Designing a minibinder for a MerR family transcriptional regulator

The target is a MerR family transcriptional regulator from Kordiimonas.

Target sequence: MTTAIRIGEVADRVGLPQKTIRYYEDIGLVTPLRSDNGFRYFREKDIQTLMLIKSARDFGFSIAQCKDLLGMLDGAERSNVLFKEFTIAHLKQLEDKIRRLTTAYERLHEVANSCSDDEETSCTILELMVKVPTEGNLNNIQSVNDLNLI

Starting binder sequence: DEEDEEDEEELSPEAKIAIEILEAMASNGYSAQEIFSFMMAFMKEYGIELDAEDLDILTDLAENDMDPEDLIKVFRVIMRRQ

Backbone model:
Amino acid sequence: MTTAIRIGEVADRVGLPQKTIRYYEDIGLVTPLRSDNGFRYFREKDIQTLMLIKSARDFGFSIAQCKDLLGMLDGAERSNVLFKEFTIAHLKQLEDKIRRLTTAYERLHEVANSCSDDEETSCTILELMVKVPTEGNLNNIQSVNDLNLI
Amino acid sequence: DEEDEEDEEELSPEAKIAIEILEAMASNGYSAQEIFSFMMAFMKEYGIELDAEDLDILTDLAENDMDPEDLIKVFRVIMRRQ
Repeated sequence: MTTAIRIGEVADRVGLPQKTIRYYEDIGLVTPLRSDNGFRYFREKDIQTLMLIKSARDFGFSIAQCKDLLGMLDGAERSNVLFKEFTIAHLKQLEDKIRRLTTAYERLHEVANSCSDDEETSCTILELMVKVPTEGNLNNIQSVNDLNLI
Repeated sequence: DEEDEEDEEELSPEAKIAIEILEAMASNGYSAQEIFSFMMAFMKEYGIELDAEDLDILTDLAENDMDPEDLIKVFRVIMRRQ
């Protein structure tokens, strides 16, 4: 005999908004029971599925990756190899995201520091942001390093 | 004794038409990104604001090779709340 609880209590226990749990049901990540009134009832297995999804999302896995992860858990024997592959691919995605954020930080840092407190009225943040090379040209940092021109 | 009433909300006539268009787009091979772009344009046109969670989920689905039908399912739920 399993204890079943409603979406409000599940949301509080798992730490997900109720609407997010509804989205996950609608796209097939979780399949709670339904009462005659249409109320969702979640069994312990459903709650653990949501906890796993919550944890994977906290690690930055996509919803598509969560769907694949849940499929691997149903398919028992191959899951360790596939999980390792997904984890390694996710680490690469995280590295790309960190690199993009670092690039954005460096670009803004250059803008903030390149517009010095001198008396030049043409040195605006907007004007400097247009001058700074695009994200794919980090090698031009040395060109920007010639901020002595300003 | 709390009630879960979100499944009984009706879609506006505009949202019904948008969903028909989105489903036709999916059937005609439009990408999830193209379908997402239509969704954003529709919501902007009709003054529908997304919170950060809704936008995160739609963006995630559009960017990560999800079946366009899953994207449309989430959009339908969002529209029922409007």

All structures and binding effects here are computed predictions, and experiments might show otherwise.

Problem 1. The starting binder is the first reference. How does a candidate with glutamine in place of Ile21 and serine in place of Met66 compare?

Solution. It is predicted to boost binding and becomes the reference. Binder position 21 has no lasting target contact either way. In a binder loop, Met66 rests against target Ala64, which the smaller serine only grazes, and binder Ile57 loses contact with target Ile63. These contacts do not explain the gain.

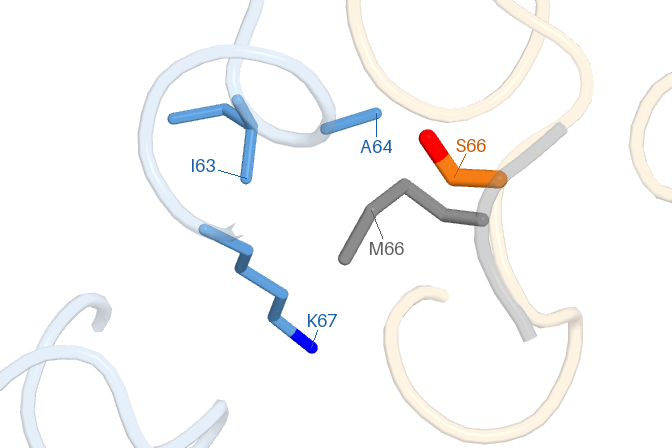
Serine (orange) in place of binder Met66 (gray), with target Ile63, Ala64 and Lys67 (blue). Dashes in these pictures mark polar contacts in a single prediction; the description keeps to bonds found in a majority of the models.

Problem 2. What happens to the binder with glutamine in place of Asp51 and methionine in place of Leu61?

Solution. The pair is predicted to diminish binding greatly and is dropped. In the reference, Asp51 forms a salt bridge with target Lys19, and Leu61 lies against target Ile63. The candidate cannot be placed reliably, so lost charge pairing and altered hydrophobic fit are only possible causes.

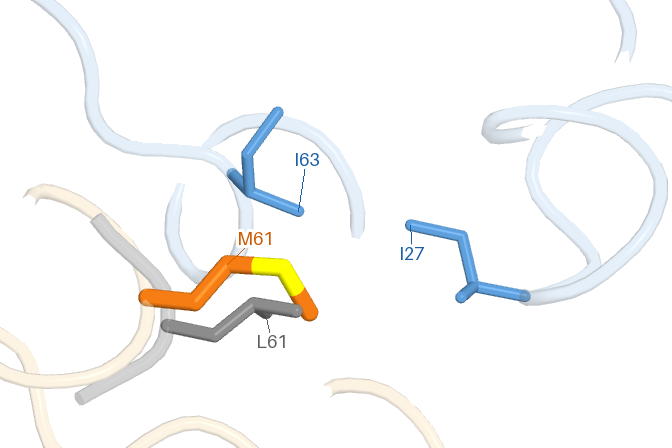
Methionine in place of Leu61, with target Ile27 and Ile63.

Problem 3. What about serine in place of both Asp1 and Asp51?

Solution. This is predicted to diminish binding, so the reference stays. The aspartates pair with target Arg6 and Lys19, respectively, and neutral serines keep neither salt bridge. Binder Ile57 also trades target Tyr24 for Ile63. Lost charge attraction is plausible, though neither substitution is isolated.

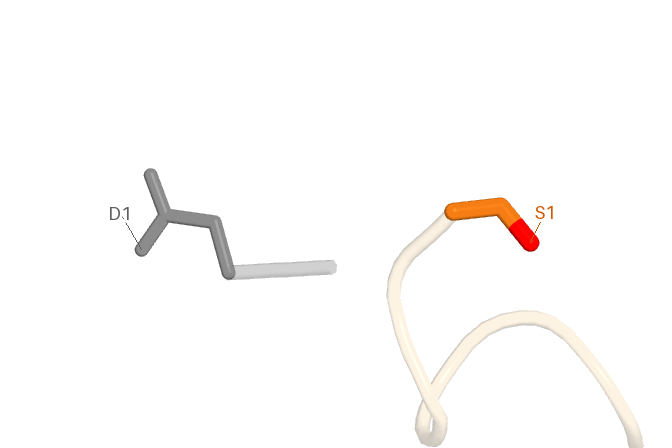
Serine in place of Asp1, with no target residue near enough to show.

Problem 4. How do phenylalanine in place of Glu3 and aspartate in place of Glu5 fare?

Solution. Predicted binding is essentially unchanged, and neither is kept. Position 3 gives up a backbone hydrogen bond to target Arg22 and only brushes target Phe39. Asp5 meets that ring more fully than Glu5 does, and binder Ile78 gains contact with target Tyr23. These changes may offset each other.

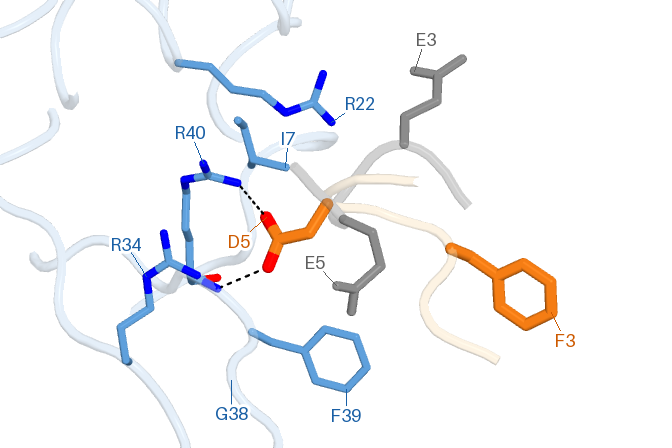
Phenylalanine in place of Glu3 and aspartate in place of Glu5, with target Arg22, Arg34 and Phe39.

Problem 5. What follows from glutamine in place of Asp54 and aspartate in place of Asn64?

Solution. Predicted binding is sharply diminished, and the reference stands. Gln54 retains the hydrogen bond to target Tyr23 but loses the salt bridge to target Lys19, while position 64 loosens its contact with target Ser62. Binder Ile57 also leaves target Tyr24. New contacts elsewhere apparently cannot compensate.

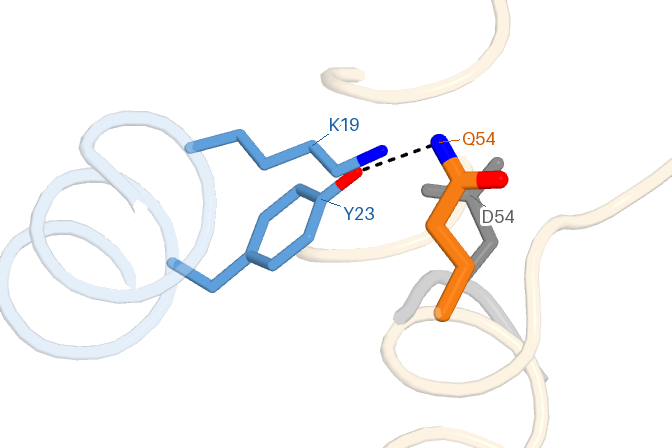
Glutamine in place of Asp54, with target Lys19 and Tyr23.

Problem 6. What is the effect of glutamate in place of Ile57 and arginine in place of Lys73?

Solution. They are predicted to diminish binding greatly and are discarded. Ile57 nestles against target Tyr23 and Tyr24, whereas Lys73 only skims target Asp26 and Ile27. No dependable bound arrangement emerges. Losing a hydrophobic side chain beside the aromatic rings is the likelier cause, though arginine may contribute.

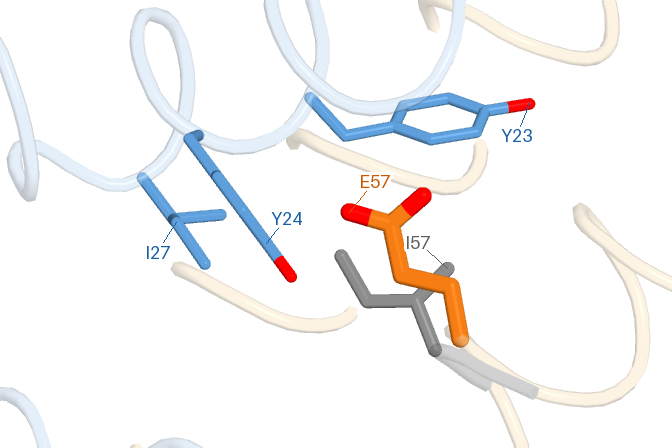
Glutamate in place of Ile57, with target Tyr23, Tyr24 and Ile27.

Problem 7. How does the binder respond to asparagine in place of Asp1 and glutamate in place of Asp54?

Solution. The candidate is predicted to diminish binding and is set aside. Glu54 preserves the links to target Lys19 and Tyr23, but Asn1 loses the salt bridge to target Arg6, and binder Ile57 leaves target Tyr24. Keeping the charge at 54 may explain why the loss is milder than in candidate 5, although the accompanying substitutions differ.

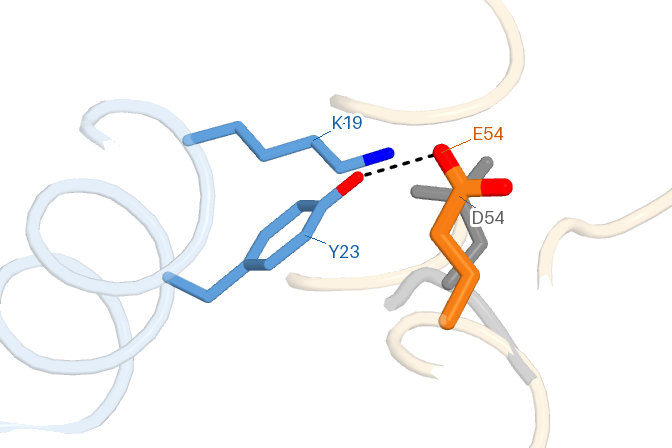
Glutamate in place of Asp54, with target Lys19 and Tyr23.

Problem 8. What comes of glycine in place of Leu61 and proline in place of Glu63?

Solution. Modelled binding is greatly diminished, so neither is retained. In the reference, Leu61 contacts target Ile63 and binder Glu63 contacts target Asn148, but the candidate's placement is uncertain. Glycine removes a hydrophobic side chain, and both new residues tend to destabilize helices, so the binder's fourth helix may suffer.

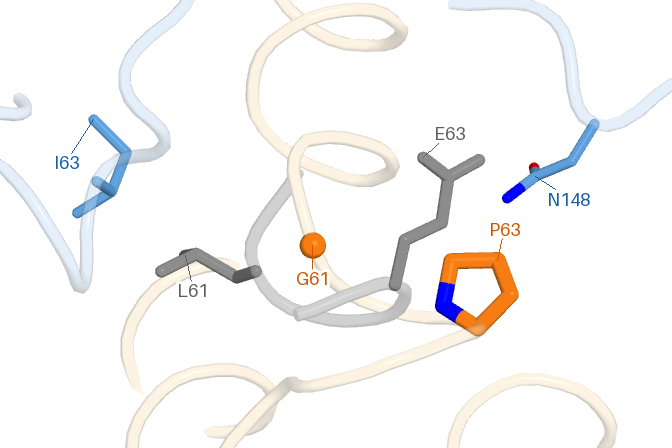
Glycine in place of Leu61 and proline in place of Glu63, with target Ile63 and Asn148.

Problem 9. What about valine in place of Asp4 and glutamine in place of Asp54?

Solution. Together they are predicted to diminish binding severely, and the reference remains. Asp4 ordinarily touches target Arg6, Ile7 and Phe39, and Asp54 engages target Lys19 and Tyr23. The new contacts cannot be trusted, but a second large loss involving Gln54 suggests that the negative charge there matters.

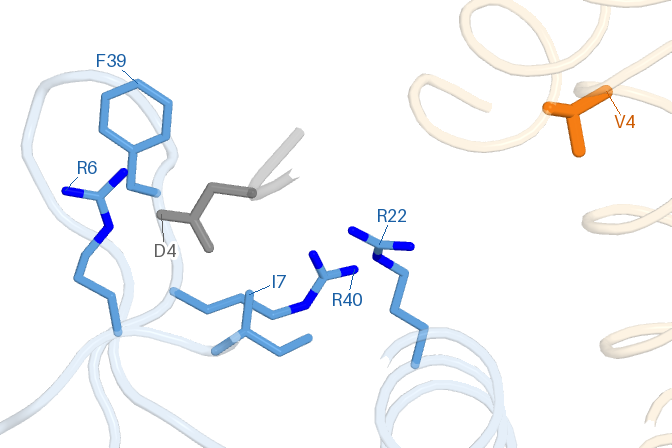
Valine in place of Asp4, with target Arg6, Ile7 and Phe39.

Problem 10. How do glycine in place of Glu3 and aspartate in place of Glu5 compare with the reference?

Solution. They leave predicted binding about level and are not adopted. The backbone hydrogen bond from position 3 to target Arg22 disappears, while Asp5 gains a salt bridge to target Arg6, contact with Ile7 and a backbone hydrogen bond to Arg40. Added contacts need not improve a design.

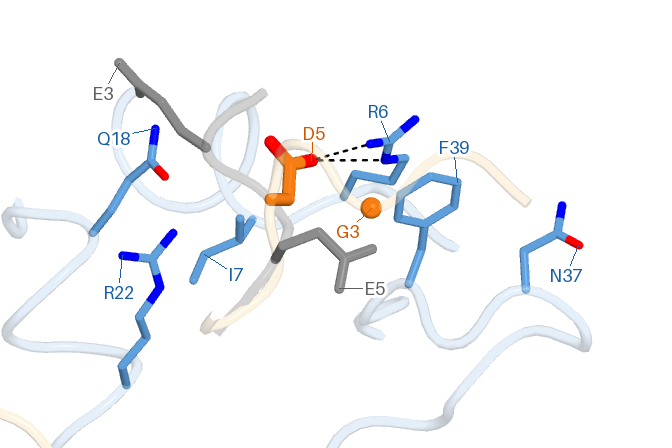
Glycine in place of Glu3 and aspartate in place of Glu5, with target Arg6, Ile7, Arg22 and Phe39.

Problem 11. What happens with alanine in place of Glu6 and glutamine in place of Glu53?

Solution. Little change in binding is predicted, and the reference stays. Ala6 loses the salt bridge to target Arg34, while Gln53 still touches target Pro17. Neither binder charge appears essential here.

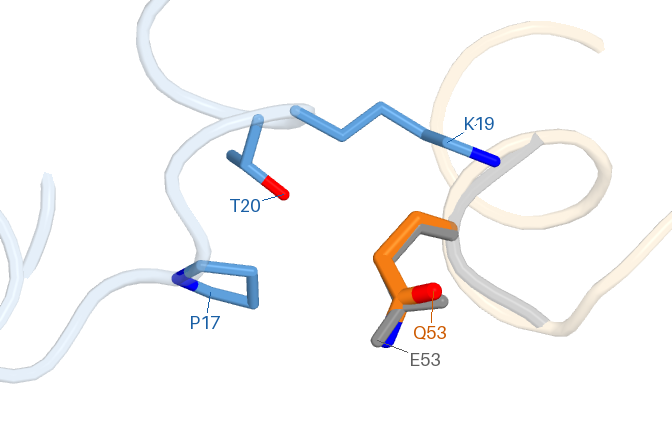
Glutamine in place of Glu53, with target Pro17, Lys19 and Thr20.

Problem 12. What follows from aspartate in place of Glu5 and leucine in place of Val77?

Solution. This candidate is predicted to boost binding and becomes the reference. In the fifth helix, Leu77 keeps valine's contact with target Tyr23 and also reaches target Asp26, while binder Ile78 joins in against the tyrosine. Asp5 only grazes target Phe39 and appears in two neutral candidates, so the longer leucine is the likelier contributor, though it is not tested alone.

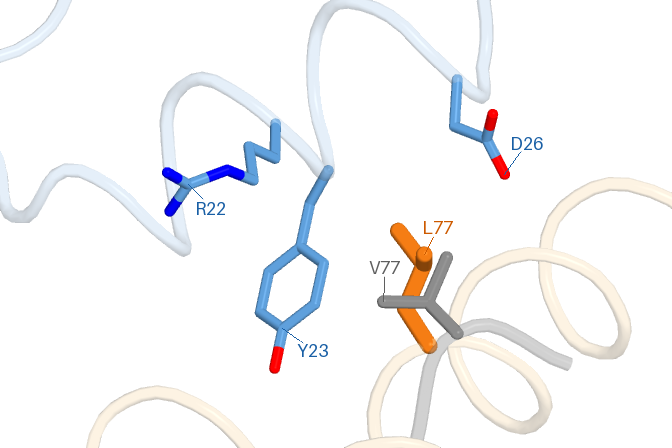
Leucine in place of Val77, with target Arg22, Tyr23 and Asp26.

Problem 13. How do glutamate in place of Asp60 and glutamine in place of Glu63 fare?

Solution. They are predicted to diminish binding greatly and are dropped. Asp60 pairs with target Arg57, lies against target Ser62 and Ile63, and hydrogen-bonds to the latter's backbone. Glu60 keeps only the arginine, and the binder shifts on the target. Binder position 63 has no lasting contact either way, suggesting that glutamate's extra length spoils a close fit at 60.

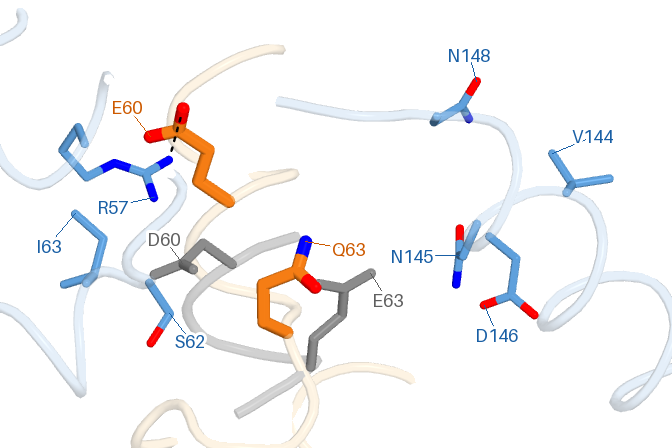
Glutamate in place of Asp60 and glutamine in place of Glu63, with target Arg57, Ser62, Ile63 and Asn148.

Problem 14. What about leucine in place of Glu3 and aspartate in place of Glu53?

Solution. Computed binding holds roughly steady, so the reference remains. Leu3 exchanges glancing contacts for a light touch on target Phe39, and Asp53 keeps target Lys19 while losing Pro17. Both binder positions seem tolerant.

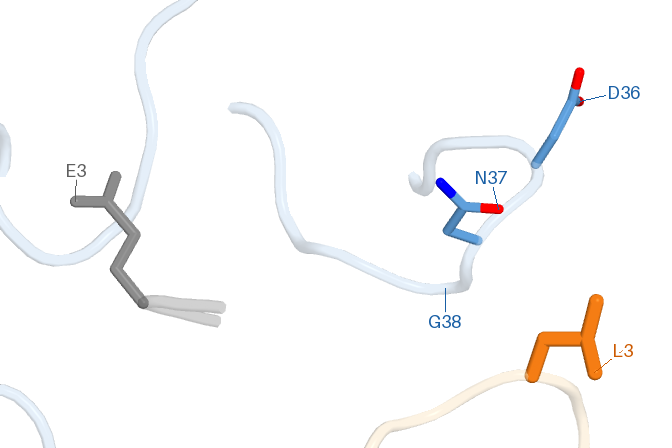
Leucine in place of Glu3, with target Asp36, Asn37 and Gly38.

Problem 15. What is the effect of glutamate in place of Asp56 and phenylalanine in place of Glu63?

Solution. The pair is predicted to boost binding, giving a new reference. Glu56 maintains the salt bridge with target Arg57, and Phe63, like the glutamate it replaces, has no persistent target contact. Binder Asp4 and Asp54 settle against target Arg40 and Tyr23, respectively, while some other contacts lapse. The source of the gain is unclear.

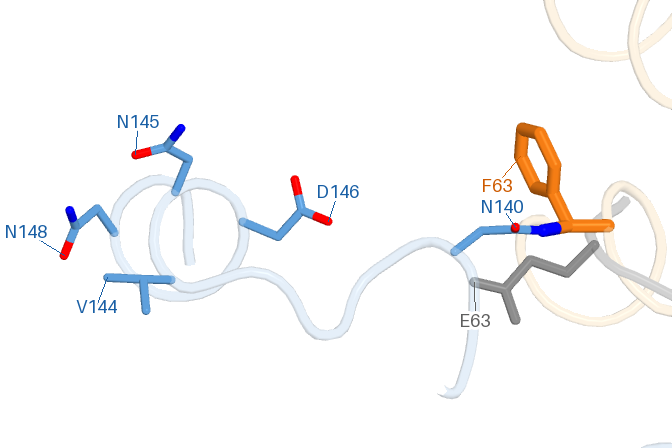
Phenylalanine in place of Glu63, with target Val144, Asn145, Asp146 and Asn148.

Problem 16. What comes of asparagine in place of Val74 and glycine in place of Arg81?

Solution. Predicted binding is greatly diminished, and both are discarded. Val74 sits against target Tyr23, and Arg81 hydrogen-bonds to that tyrosine while touching target Lys19 despite their like charges. The candidate yields no reliable complex. Losing support around the tyrosine may outweigh any relief of repulsion.

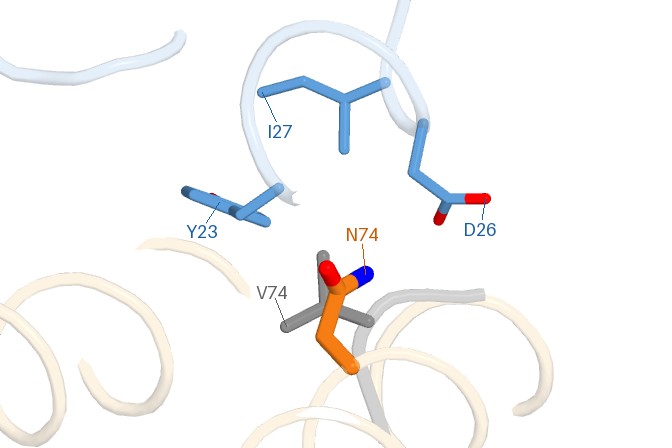
Asparagine in place of Val74, with target Tyr23, Asp26 and Ile27.

Problem 17. How does the binder respond to proline in place of Glu3 and alanine in place of Val74?

Solution. These substitutions are predicted to diminish binding sharply and are not kept. Pro3 makes fuller contact with target Phe39, but Ala74 no longer reaches target Tyr23. The binder shifts, and its Asp70 leaves target Ile27. Since position 3 tolerates other replacements, lost hydrophobic bulk at 74 is the likelier cause.

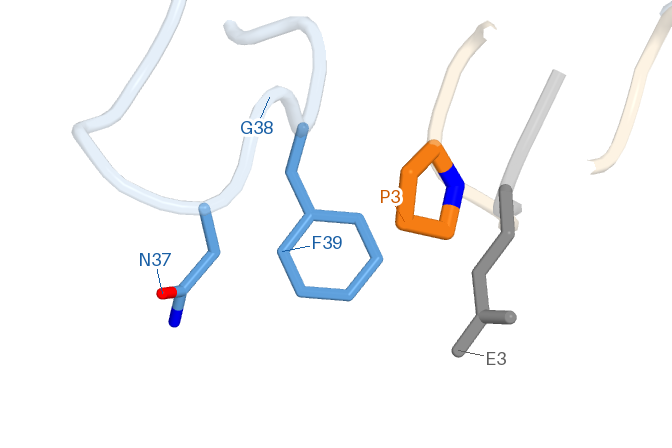
Proline in place of Glu3, with target Asn37, Gly38 and Phe39.

Problem 18. What happens with serine in place of Ile57 and leucine in place of Asp70?

Solution. The candidate is predicted to diminish binding greatly, so the reference stands. Ile57 contacts target Tyr23 and Tyr24, while Asp70 touches target Ile27 and pairs with target Lys67. With the new placement uncertain, lost hydrophobic contact, lost charge or both could be responsible.

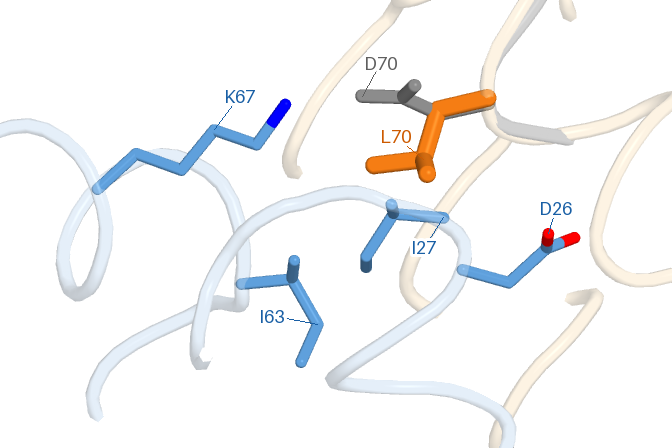
Leucine in place of Asp70, with target Asp26, Ile27, Ile63 and Lys67.

Problem 19. What about asparagine in place of Ser37 and methionine in place of Ile78?

Solution. Binding is predicted to stay about the same, and neither is adopted. Binder position 37 makes no lasting target contact, and Met78 meets target Tyr23 as isoleucine does, suggesting that either hydrophobic side chain serves.

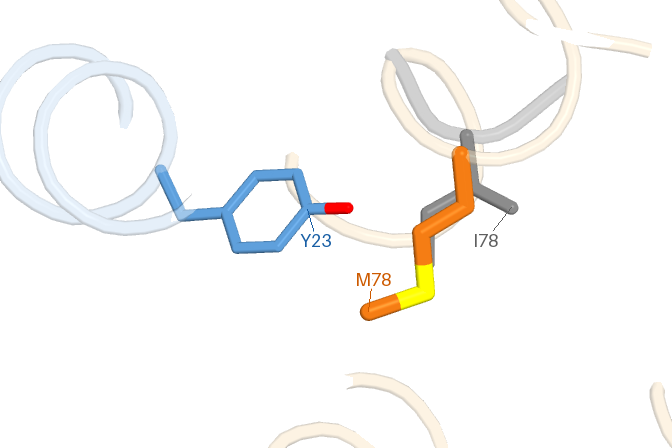
Methionine in place of Ile78, with target Tyr23.

Candidate 15 is the best design overall, with a large predicted boost in binding over the start and a confidently modelled interface. It carries Asp5, Gln21, Glu56, Phe63, Ser66 and Leu77.

Final binder sequence: DEEDDEDEEELSPEAKIAIEQLEAMASNGYSAQEIFSFMMAFMKEYGIELDAEDLEILTDLAFNDSDPEDLIKVFRLIMRRQ

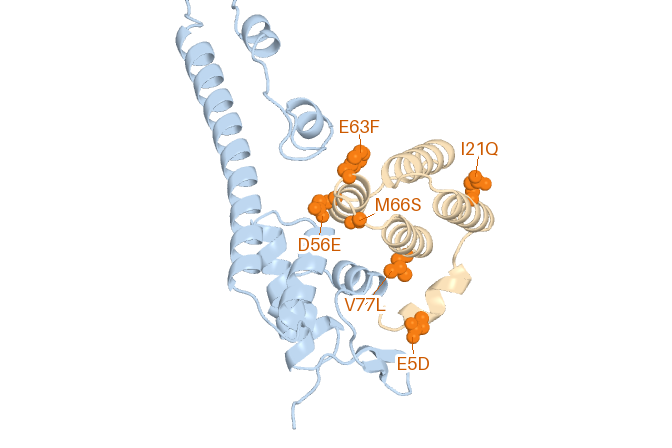
The final complex, with the target pale blue, the binder pale orange and side chains that differ from the start as orange spheres.

The predictions favor a binder whose fourth and fifth helices present hydrophobic side chains bordered by acidic ones. Binder Ile57, Val74, Leu77 and isoleucine or methionine at 78 gather around target Tyr23, with Ile57 also reaching target Tyr24 and binder Leu61 covering target Ile63. Among the binder's acids, Asp51 and Asp54 pair with target Lys19, Glu56 and Asp60 with target Arg57, and Asp70 with target Lys67. At 60, the short aspartate appears preferable because it also engages the target backbone.

Because the substitutions come in pairs, these individual preferences are inferences. The predictions argue against neutralizing binder positions 51, 54 or 70, putting small or polar residues at 57 or 74, replacing Leu61 with methionine or glycine, and introducing helix breakers into the fourth helix. Binder positions 3, 5, 6 and 53 appear more forgiving.